# Mutating a nanobody against a bacterial DUF4258 protein

The starting design was a nanobody that sat with all three CDRs against the strands and loops of a bacterial DUF4258 domain-containing protein. Nothing here comes from a binding experiment: both the structures and the effects of mutations are predictions.

Target sequence: MSTPIEMTWHASQRLQERGAAFDEVEQAVRTGKWQPASHGKWHAAADFPYNAVSPVNGQFYRWKTVDAVFVEELDRIVVVTVKVYYYNS

Starting nanobody: QVQLVESGGGSVQAGGSLRLSCAASGQTFSINVFGWFRQAPGKEREGVAALLRNSGKTYYADSVKGRFTVSLDNAKNTVYLQMNSLKPEDTALYYCAARPPGPGFLLKPRYMDYWGQGTQVTVSA

Structure prediction before any mutation:
Amino acid sequence: MSTPIEMTWHASQRLQERGAAFDEVEQAVRTGKWQPASHGKWHAAADFPYNAVSPVNGQFYRWKTVDAVFVEELDRIVVVTVKVYYYNS
Amino acid sequence: QVQLVESGGGSVQAGGSLRLSCAASGQTFSINVFGWFRQAPGKEREGVAALLRNSGKTYYADSVKGRFTVSLDNAKNTVYLQMNSLKPEDTALYYCAARPPGPGFLLKPRYMDYWGQGTQVTVSA
């Protein structure tokens, strides 16, 4: 019975565009350290093995960080955008 | 550790007002969610109001919307609950609660980490 995590339409579009999945966003929010973002939002991130070509620039990467930007509401958490950072080290 | 101490409870006639205070002490810099909860005899503890320190946003149970206002004085580490237009059904033991940032429902008691001892509010018809 965890607080539901929902995505705005905008955030959902970012998933596909940037190569992330909802489960990865959920893991970032539930297990990541919540840090302040602008306008009273939070962000939290998690790292994942990727081993694929990034949809952003077409290059191969071993790892990615999925960083969710979200707000708290009474009975849900709403992800308003998602950032994805790709890396090999 | 965080300690919470409520005050301001008492008896009032229906239609009256009271202001509850909750003084927080200890490692309060880590706290983001402040909540007011209440428990009437024979009932389960229920959420009344919550305040998010990071955004200043407030949320209320439907039964108190428009009558109750939660606020925070960061300098005093004190959370207030202004209760206006009180009704006999508002009679309960009122608790202050708090927790750090993290997932969890804002008005569900089981997600709160720290609790005060409670202060009684009695509203007579």
């Amino acid at each position: 019975m965890s607080t539901p995590i929902e995505m705005t339409w905008h955030a959902s579009q970012r998933l596909q565009e940037r190569g992330a999945a909802f489960d990865e966003v959920e893991q970032a929010v539930r297990t990541g350290k919540w840090q302040p973002a602008s306008h009273g939002k939070w962000h939290a991130a998690a790292d994942f093995p990727y081993n694929a070509v990034s949809p952003v620039n077409g290059q191969f990467y071993r790892w990615k960080t999925v960083d969710a930007v979200f707000v708290e509401e009474l009975d849900r958490i709403v992800v308003v955008t998602v950032k994805v950072y790709y890396y090999n080290s | 550790q965080v300690q919470l101490v409520e005050s301001g409870g008492g008896s009032v006639q229906a239609g009256g007002s009271l202001r509850l205070s909750c003084a927080a002490s200890g490692q309060t810099f880590s706290i983001n969610v402040f909540g007011w909860f209440r428990q009437a005899p024979g009932k389960e503890r229920e959420g009344v109001a919550a305040l998010l320190r990071n955004s200043g946003k407030t949320y209320y149970a439907d039964s108190v919307k428009g009558r109750f206002t939660v606020s925070l004085d960061n300098a005093k580490n004190t959370v207030y609950l202004q209760m206006n237009s009180l009704k006999p059904e508002d009679t309960a033991l009122y608790y202050c609660a708090a927790r750090p940032p993290g997932p969890g429902f804002l008005l569900k008691p089981r997600y709160m980490d720290y609790w005060g001892q409670g202060t009684q509010v009695t509203v007579s018809a």

Numbering runs sequentially along each chain, without an antibody scheme. The binder's N32 (CDR1), N54 (CDR2), and P101 and P103 (CDR3) gathered around the target's strand tryptophans, W34 and W42. Binder L52, Y59, L106 and L107 covered the target from E72 to L74, where a leucine lies among acidic residues. CDR3 also reached the target's N-terminus through G104, F105, R110 and Y111. Each variant was compared with its parent, the best design up to that point.

## Y59K

In CDR2, Y59 rested against target E73 and L74 and hydrogen-bonded to the E72 backbone. With lysine there, predicted affinity was far lower. K59 touched target L74 and formed a salt bridge with D75, while binder K57 paired with E73 and binder N32 bonded to E72. Binder L107, however, came away from L74. The new charge pairs apparently could not replace good nonpolar cover on that leucine.

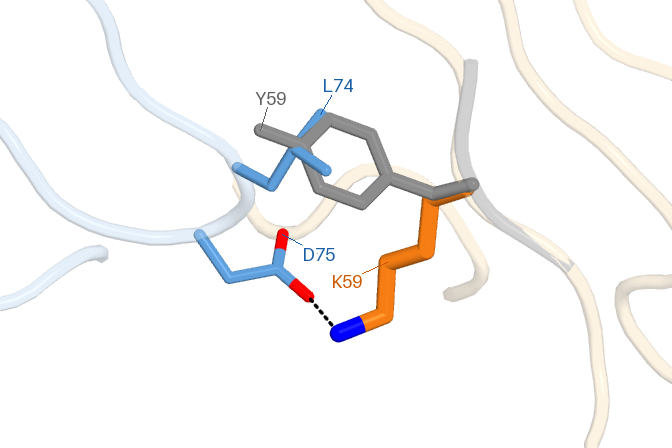
Y59K beside target L74 and D75, with the parent laid onto the new pose, the old side chain gray, the new one orange and target residues blue. Dashes in these pictures mark polar contacts in a single prediction; the text goes by what most predictions agree on, which may be fewer bonds.

## N54I

The binder's N54 lay against target W42 and hydrogen-bonded to the G40 backbone. Isoleucine made the nanobody much less likely to bind, by the model, and no reliable complex emerged. A branched hydrocarbon cannot bond to backbone as an amide does, which may have been the cost.

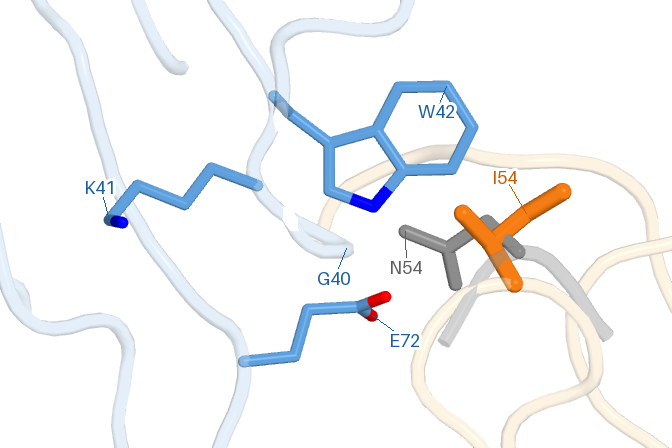
N54I with target G40, K41, W42 and E72.

## N54Q

Glutamine lengthened the same asparagine, next to target G40 and W42, by a methylene. Predicted affinity was higher, and this variant became the parent. Q54 fitted against target P36, G40 and W42 and bonded to the K41 backbone, while binder N32 gained a hydrogen bond to target E72. The extra reach probably improved packing while preserving an amide for the backbone.

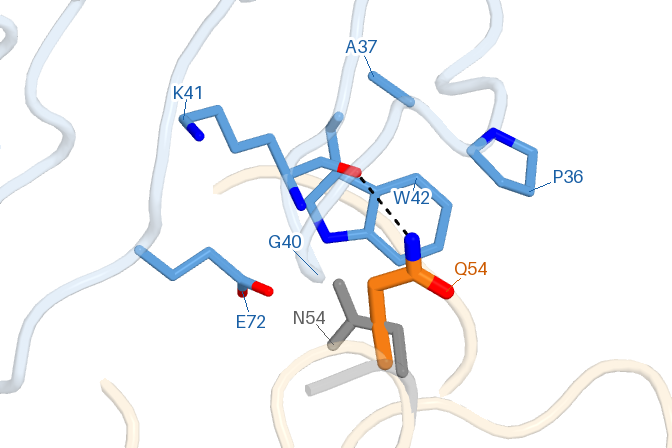
N54Q among target P36, A37, G40, K41 and W42.

## Q54G

Glycine removed the side chain that met target P36, G40, K41 and W42. By the model, binding became far less likely, and the nanobody's placement was uncertain. Lost packing and a looser CDR2 could both have contributed.

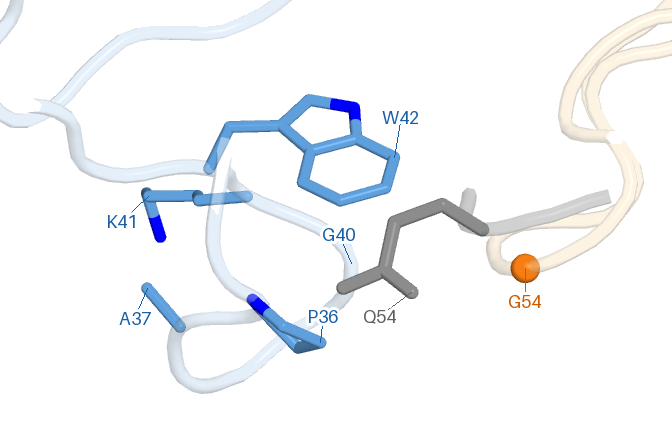
Q54G on the parent's pose, near target P36, G40, K41 and W42.

## Y59K and G102N

Binder Y59 still leaned on target E73 and L74, while G102 in CDR3 only grazed W34 and E72. Replacing both lowered predicted affinity sharply and left no trustworthy pose. The lysine had already been harmful alone, so the asparagine need not have been to blame.

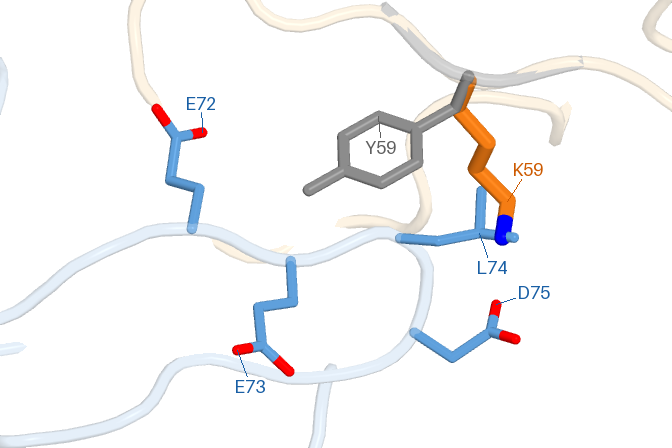
Y59K on the parent's pose, beside target E72 to D75.

## F105Q

In CDR3, F105 lay across target S2, T3, P4 and D75, its backbone bonded to T3. Glutamine left predicted affinity about unchanged, and the parent kept its phenylalanine. Q105 contacted only D75, but binder L106 gained a backbone-to-backbone hydrogen bond with target L74. Either that compensated, or the N-terminal contacts were worth little.

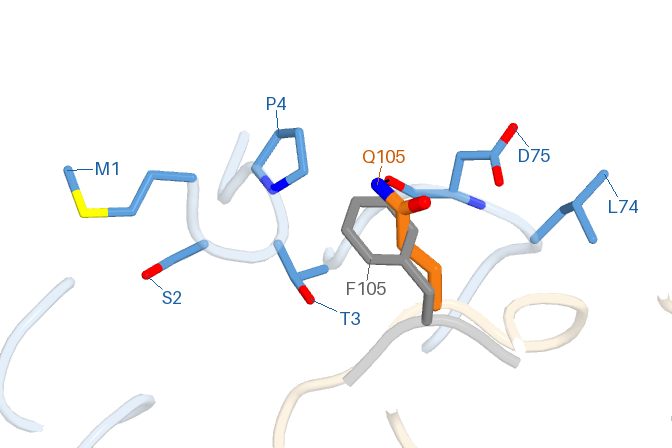
F105Q with target M1 to P4, L74 and D75.

## N32L and Q54S

Both binder amides touched target W42, with N32 also bonding to E72 and Q54 to the K41 backbone. The double variant was much less likely to bind, by the model, and could not be placed reliably. Leucine has no side-chain donor and serine may be too short, though their effects were not separated.

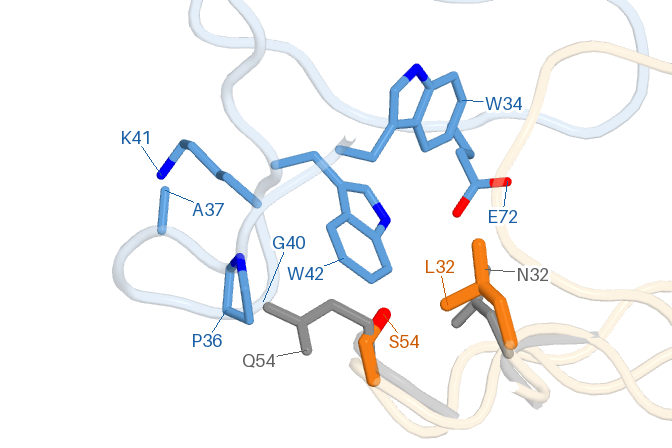
N32L and Q54S on the parent's pose, with target K41, W42 and E72.

## Q54M and P101W

Binder Q54 reached the target's K41 backbone, and P101 nestled against its W34 and W42. Predicted affinity was far lower with methionine and tryptophan in their places. No dependable structure was available, but either the missing amide or crowding against the target's tryptophans could explain it.

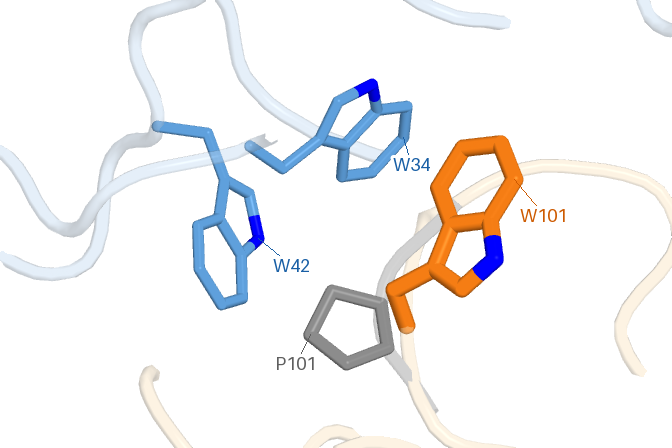
P101W on the parent's pose, facing target W34 and W42.

## N32D

In CDR1, N32 touched target W42 and hydrogen-bonded to E72. Aspartate, nearly identical in shape, made binding far less likely in the model, with no convincing pose. The likely trouble was exchanging a hydrogen-bond donor for a negative charge beside a glutamate.

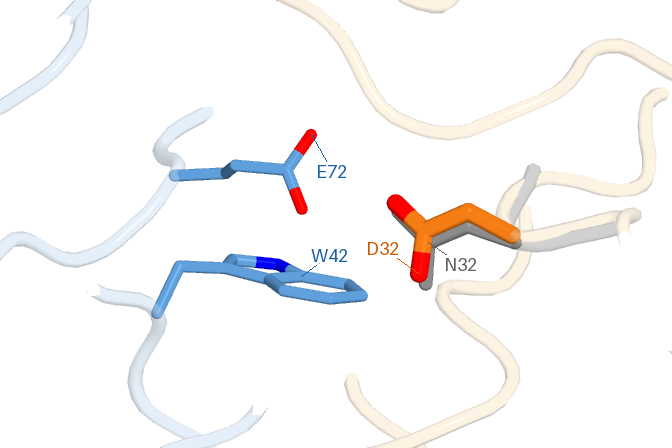
N32D on the parent's pose, near target W42 and E72.

## N32L and K57N

These mutations altered binder N32, bonded to target E72, and K57 in CDR2, which only brushed it. Predicted affinity fell a long way, and the binding geometry was unresolved. Removing a donor and a positive charge near the same acid plausibly hurt, although neither was tested alone.

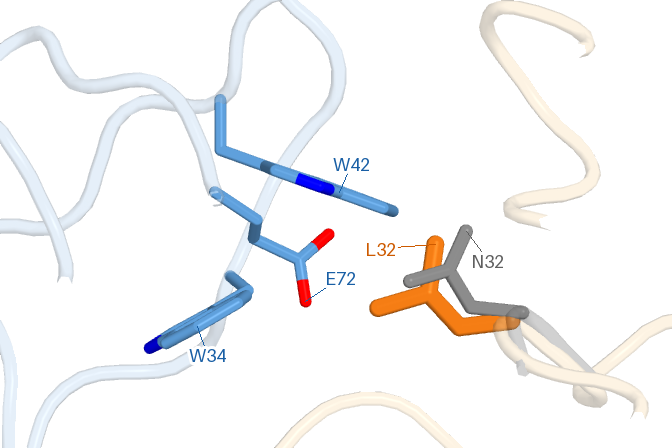
N32L on the parent's pose, with target W34, W42 and E72.

## S55D and R99L

S55 in CDR2 sat against target G40, while R99 in CDR3 had marginal contact with E72. The model found this variant much less likely to bind and offered no firm placement. Both changes made the binder more negative near an acidic surface, though R99 might also have supported its own loop.

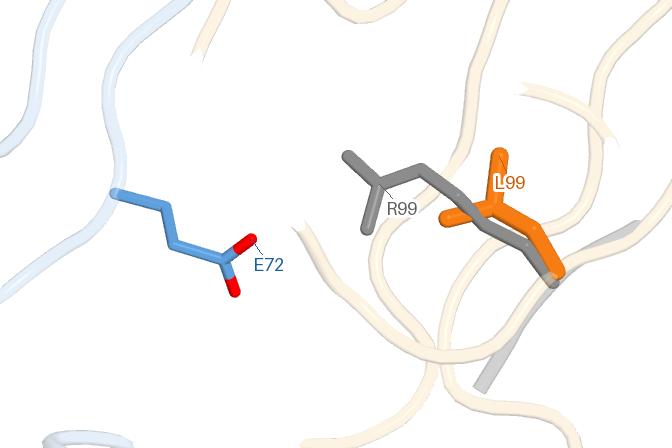
R99L on the parent's pose, near target E72.

## Y59F and Y111T

Binder Y59 covered target E73 and L74, and Y111 in CDR3 bonded to the M1 backbone. Together the mutations gave higher predicted affinity, and both were carried forward. F59 retained the ring contacts, T111 made no persistent contact, and binder K57 gained a hydrogen bond to the target's E72 backbone. Y59 no longer made its original bond to that backbone in the parent, so its hydroxyl may have been dispensable. The gain cannot be assigned to either mutation alone.

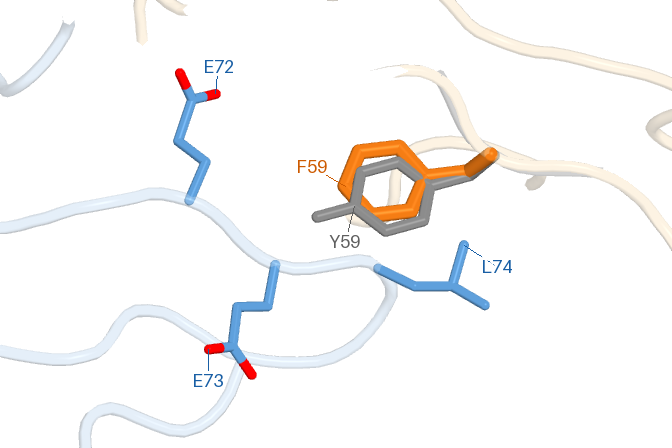
Y59F beside target E72, E73 and L74.

## V33Y and L106V

V33 in CDR1 scarcely reached target E72, whereas L106 in CDR3 pressed against L74. This pair left predicted affinity far below the new parent's. Y33 found no stable target partner, V106 still touched L74, and binder F105 lost its backbone bond to target T3. Those contacts hardly explain the drop, since F105Q had lost the same bond without evident cost.

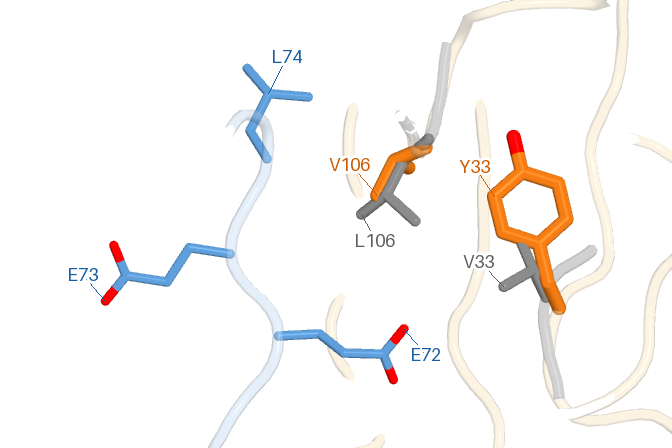
V33Y and L106V with target E72, E73 and L74.

## N32L and Q54S on the updated parent

Binder N32 still bonded to target E72, and Q54 now bonded to the backbone of both A37 and K41. Leucine and serine again made binding much less likely, by the model, leaving the pose uncertain. The changes at binder positions 59 and 111 evidently could not make up for this pair.

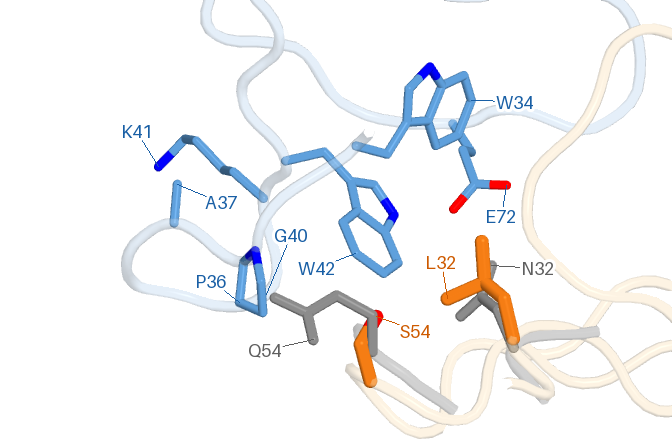
N32L and Q54S on the parent's pose, with target A37, K41, W42 and E72.

## F59Y and G104S

Binder F59 lay on target E73 and L74, while the backbone of G104 in CDR3 bonded to T3. Predicted affinity was lower for the variant. Y59 kept the ring contacts, but S104 only skimmed target M1 and T3, and binder K57 lost its bond to E72. The restored hydroxyl may have displaced K57, or serine may have disturbed a turn suited to glycine.

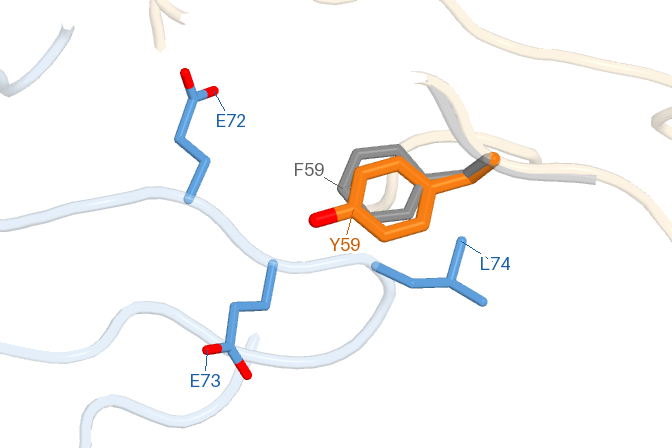
F59Y beside target E72, E73 and L74.

## L52D and P101G

L52 in CDR2 rested on target E72, and binder P101 on W34 and W42. With aspartate and glycine, the nanobody was far less likely to bind, by the model, and had no well-defined position. Repulsion from E72 and loss of proline's rigid packing surface are both plausible causes.

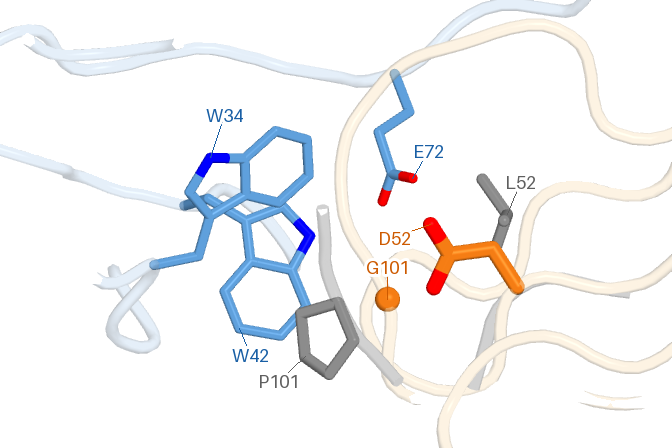
L52D and P101G on the parent's pose, with target W34, W42 and E72.

## F59R and G102N

Arginine replaced the binder ring covering target E73 and L74, and asparagine replaced the glycine just within reach of W34 and E72. Predicted affinity dropped steeply, without a reliable complex to inspect. The result echoed lysine at position 59, although G102N was never tested alone and may have contributed.

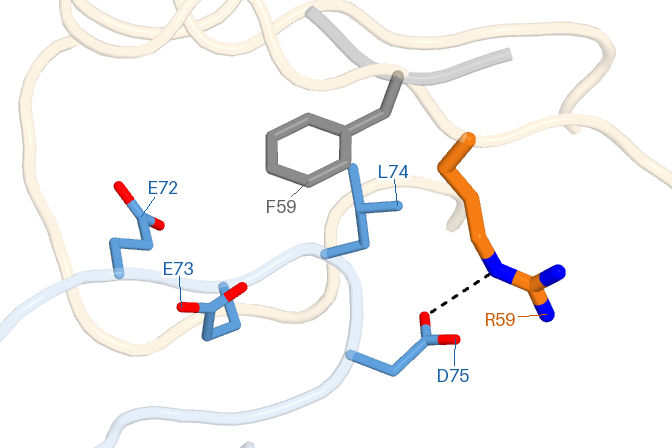
F59R on the parent's pose, beside target E72 to D75.

## Q54R and P101S

Binder Q54 bonded to target A37 and K41, and P101 met the target's tryptophans. Binding was much less likely after these mutations, according to the model, which settled on no clear arrangement. Arginine may have been too large for glutamine's niche, or serine a poor substitute for proline's ring.

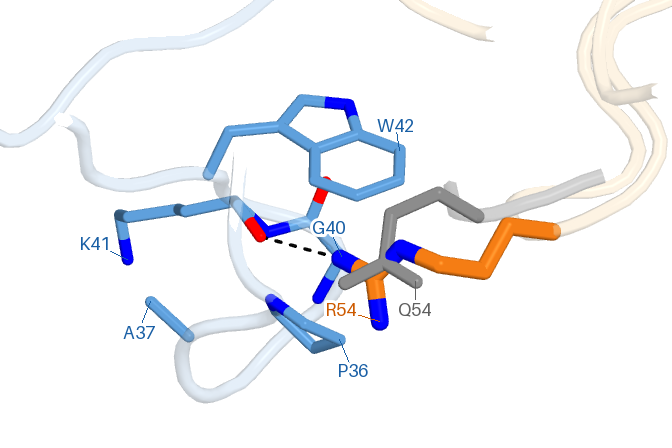
Q54R on the parent's pose, with target P36, A37, G40, K41 and W42.

## The design carrying N54Q, Y59F and Y111T

The best design overall combined N54Q, Y59F and Y111T. Its predicted affinity was far higher than that of the starting nanobody, and its interface was modelled with confidence.

Final nanobody: QVQLVESGGGSVQAGGSLRLSCAASGQTFSINVFGWFRQAPGKEREGVAALLRQSGKTFYADSVKGRFTVSLDNAKNTVYLQMNSLKPEDTALYYCAARPPGPGFLLKPRTMDYWGQGTQVTVSA

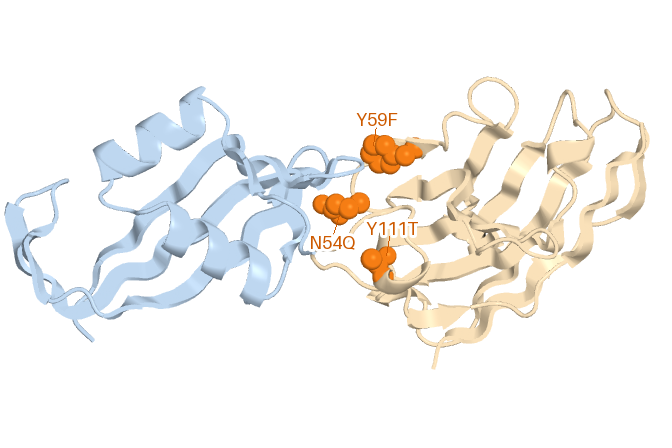
The final complex, with the target pale blue, the binder pale orange and the side chains from N54Q, Y59F and Y111T as orange spheres.

## What this target wants from a binder

Around the target's W34 and W42, the predictions favored amides and compact packing. Glutamine at binder position 54 had the clearest support, reaching the backbone of target A37 and K41. Asparagine at 32 suited target W42 and E72. Proline at 101 appeared worth keeping, although it was only replaced alongside other residues.

At target E73 and L74, the predictions favored an aromatic ring at binder position 59, with L106 and L107 also covering the leucine and L52 resting on neighboring E72. The target's N-terminus seemed more forgiving, since binder F105 tolerated glutamine and the best design did without Y111.

The model argued against adding acids near target E72, stripping the amide from binder position 32 or 54, and trading the ring at 59 for a positive charge, even when that charge made a salt bridge.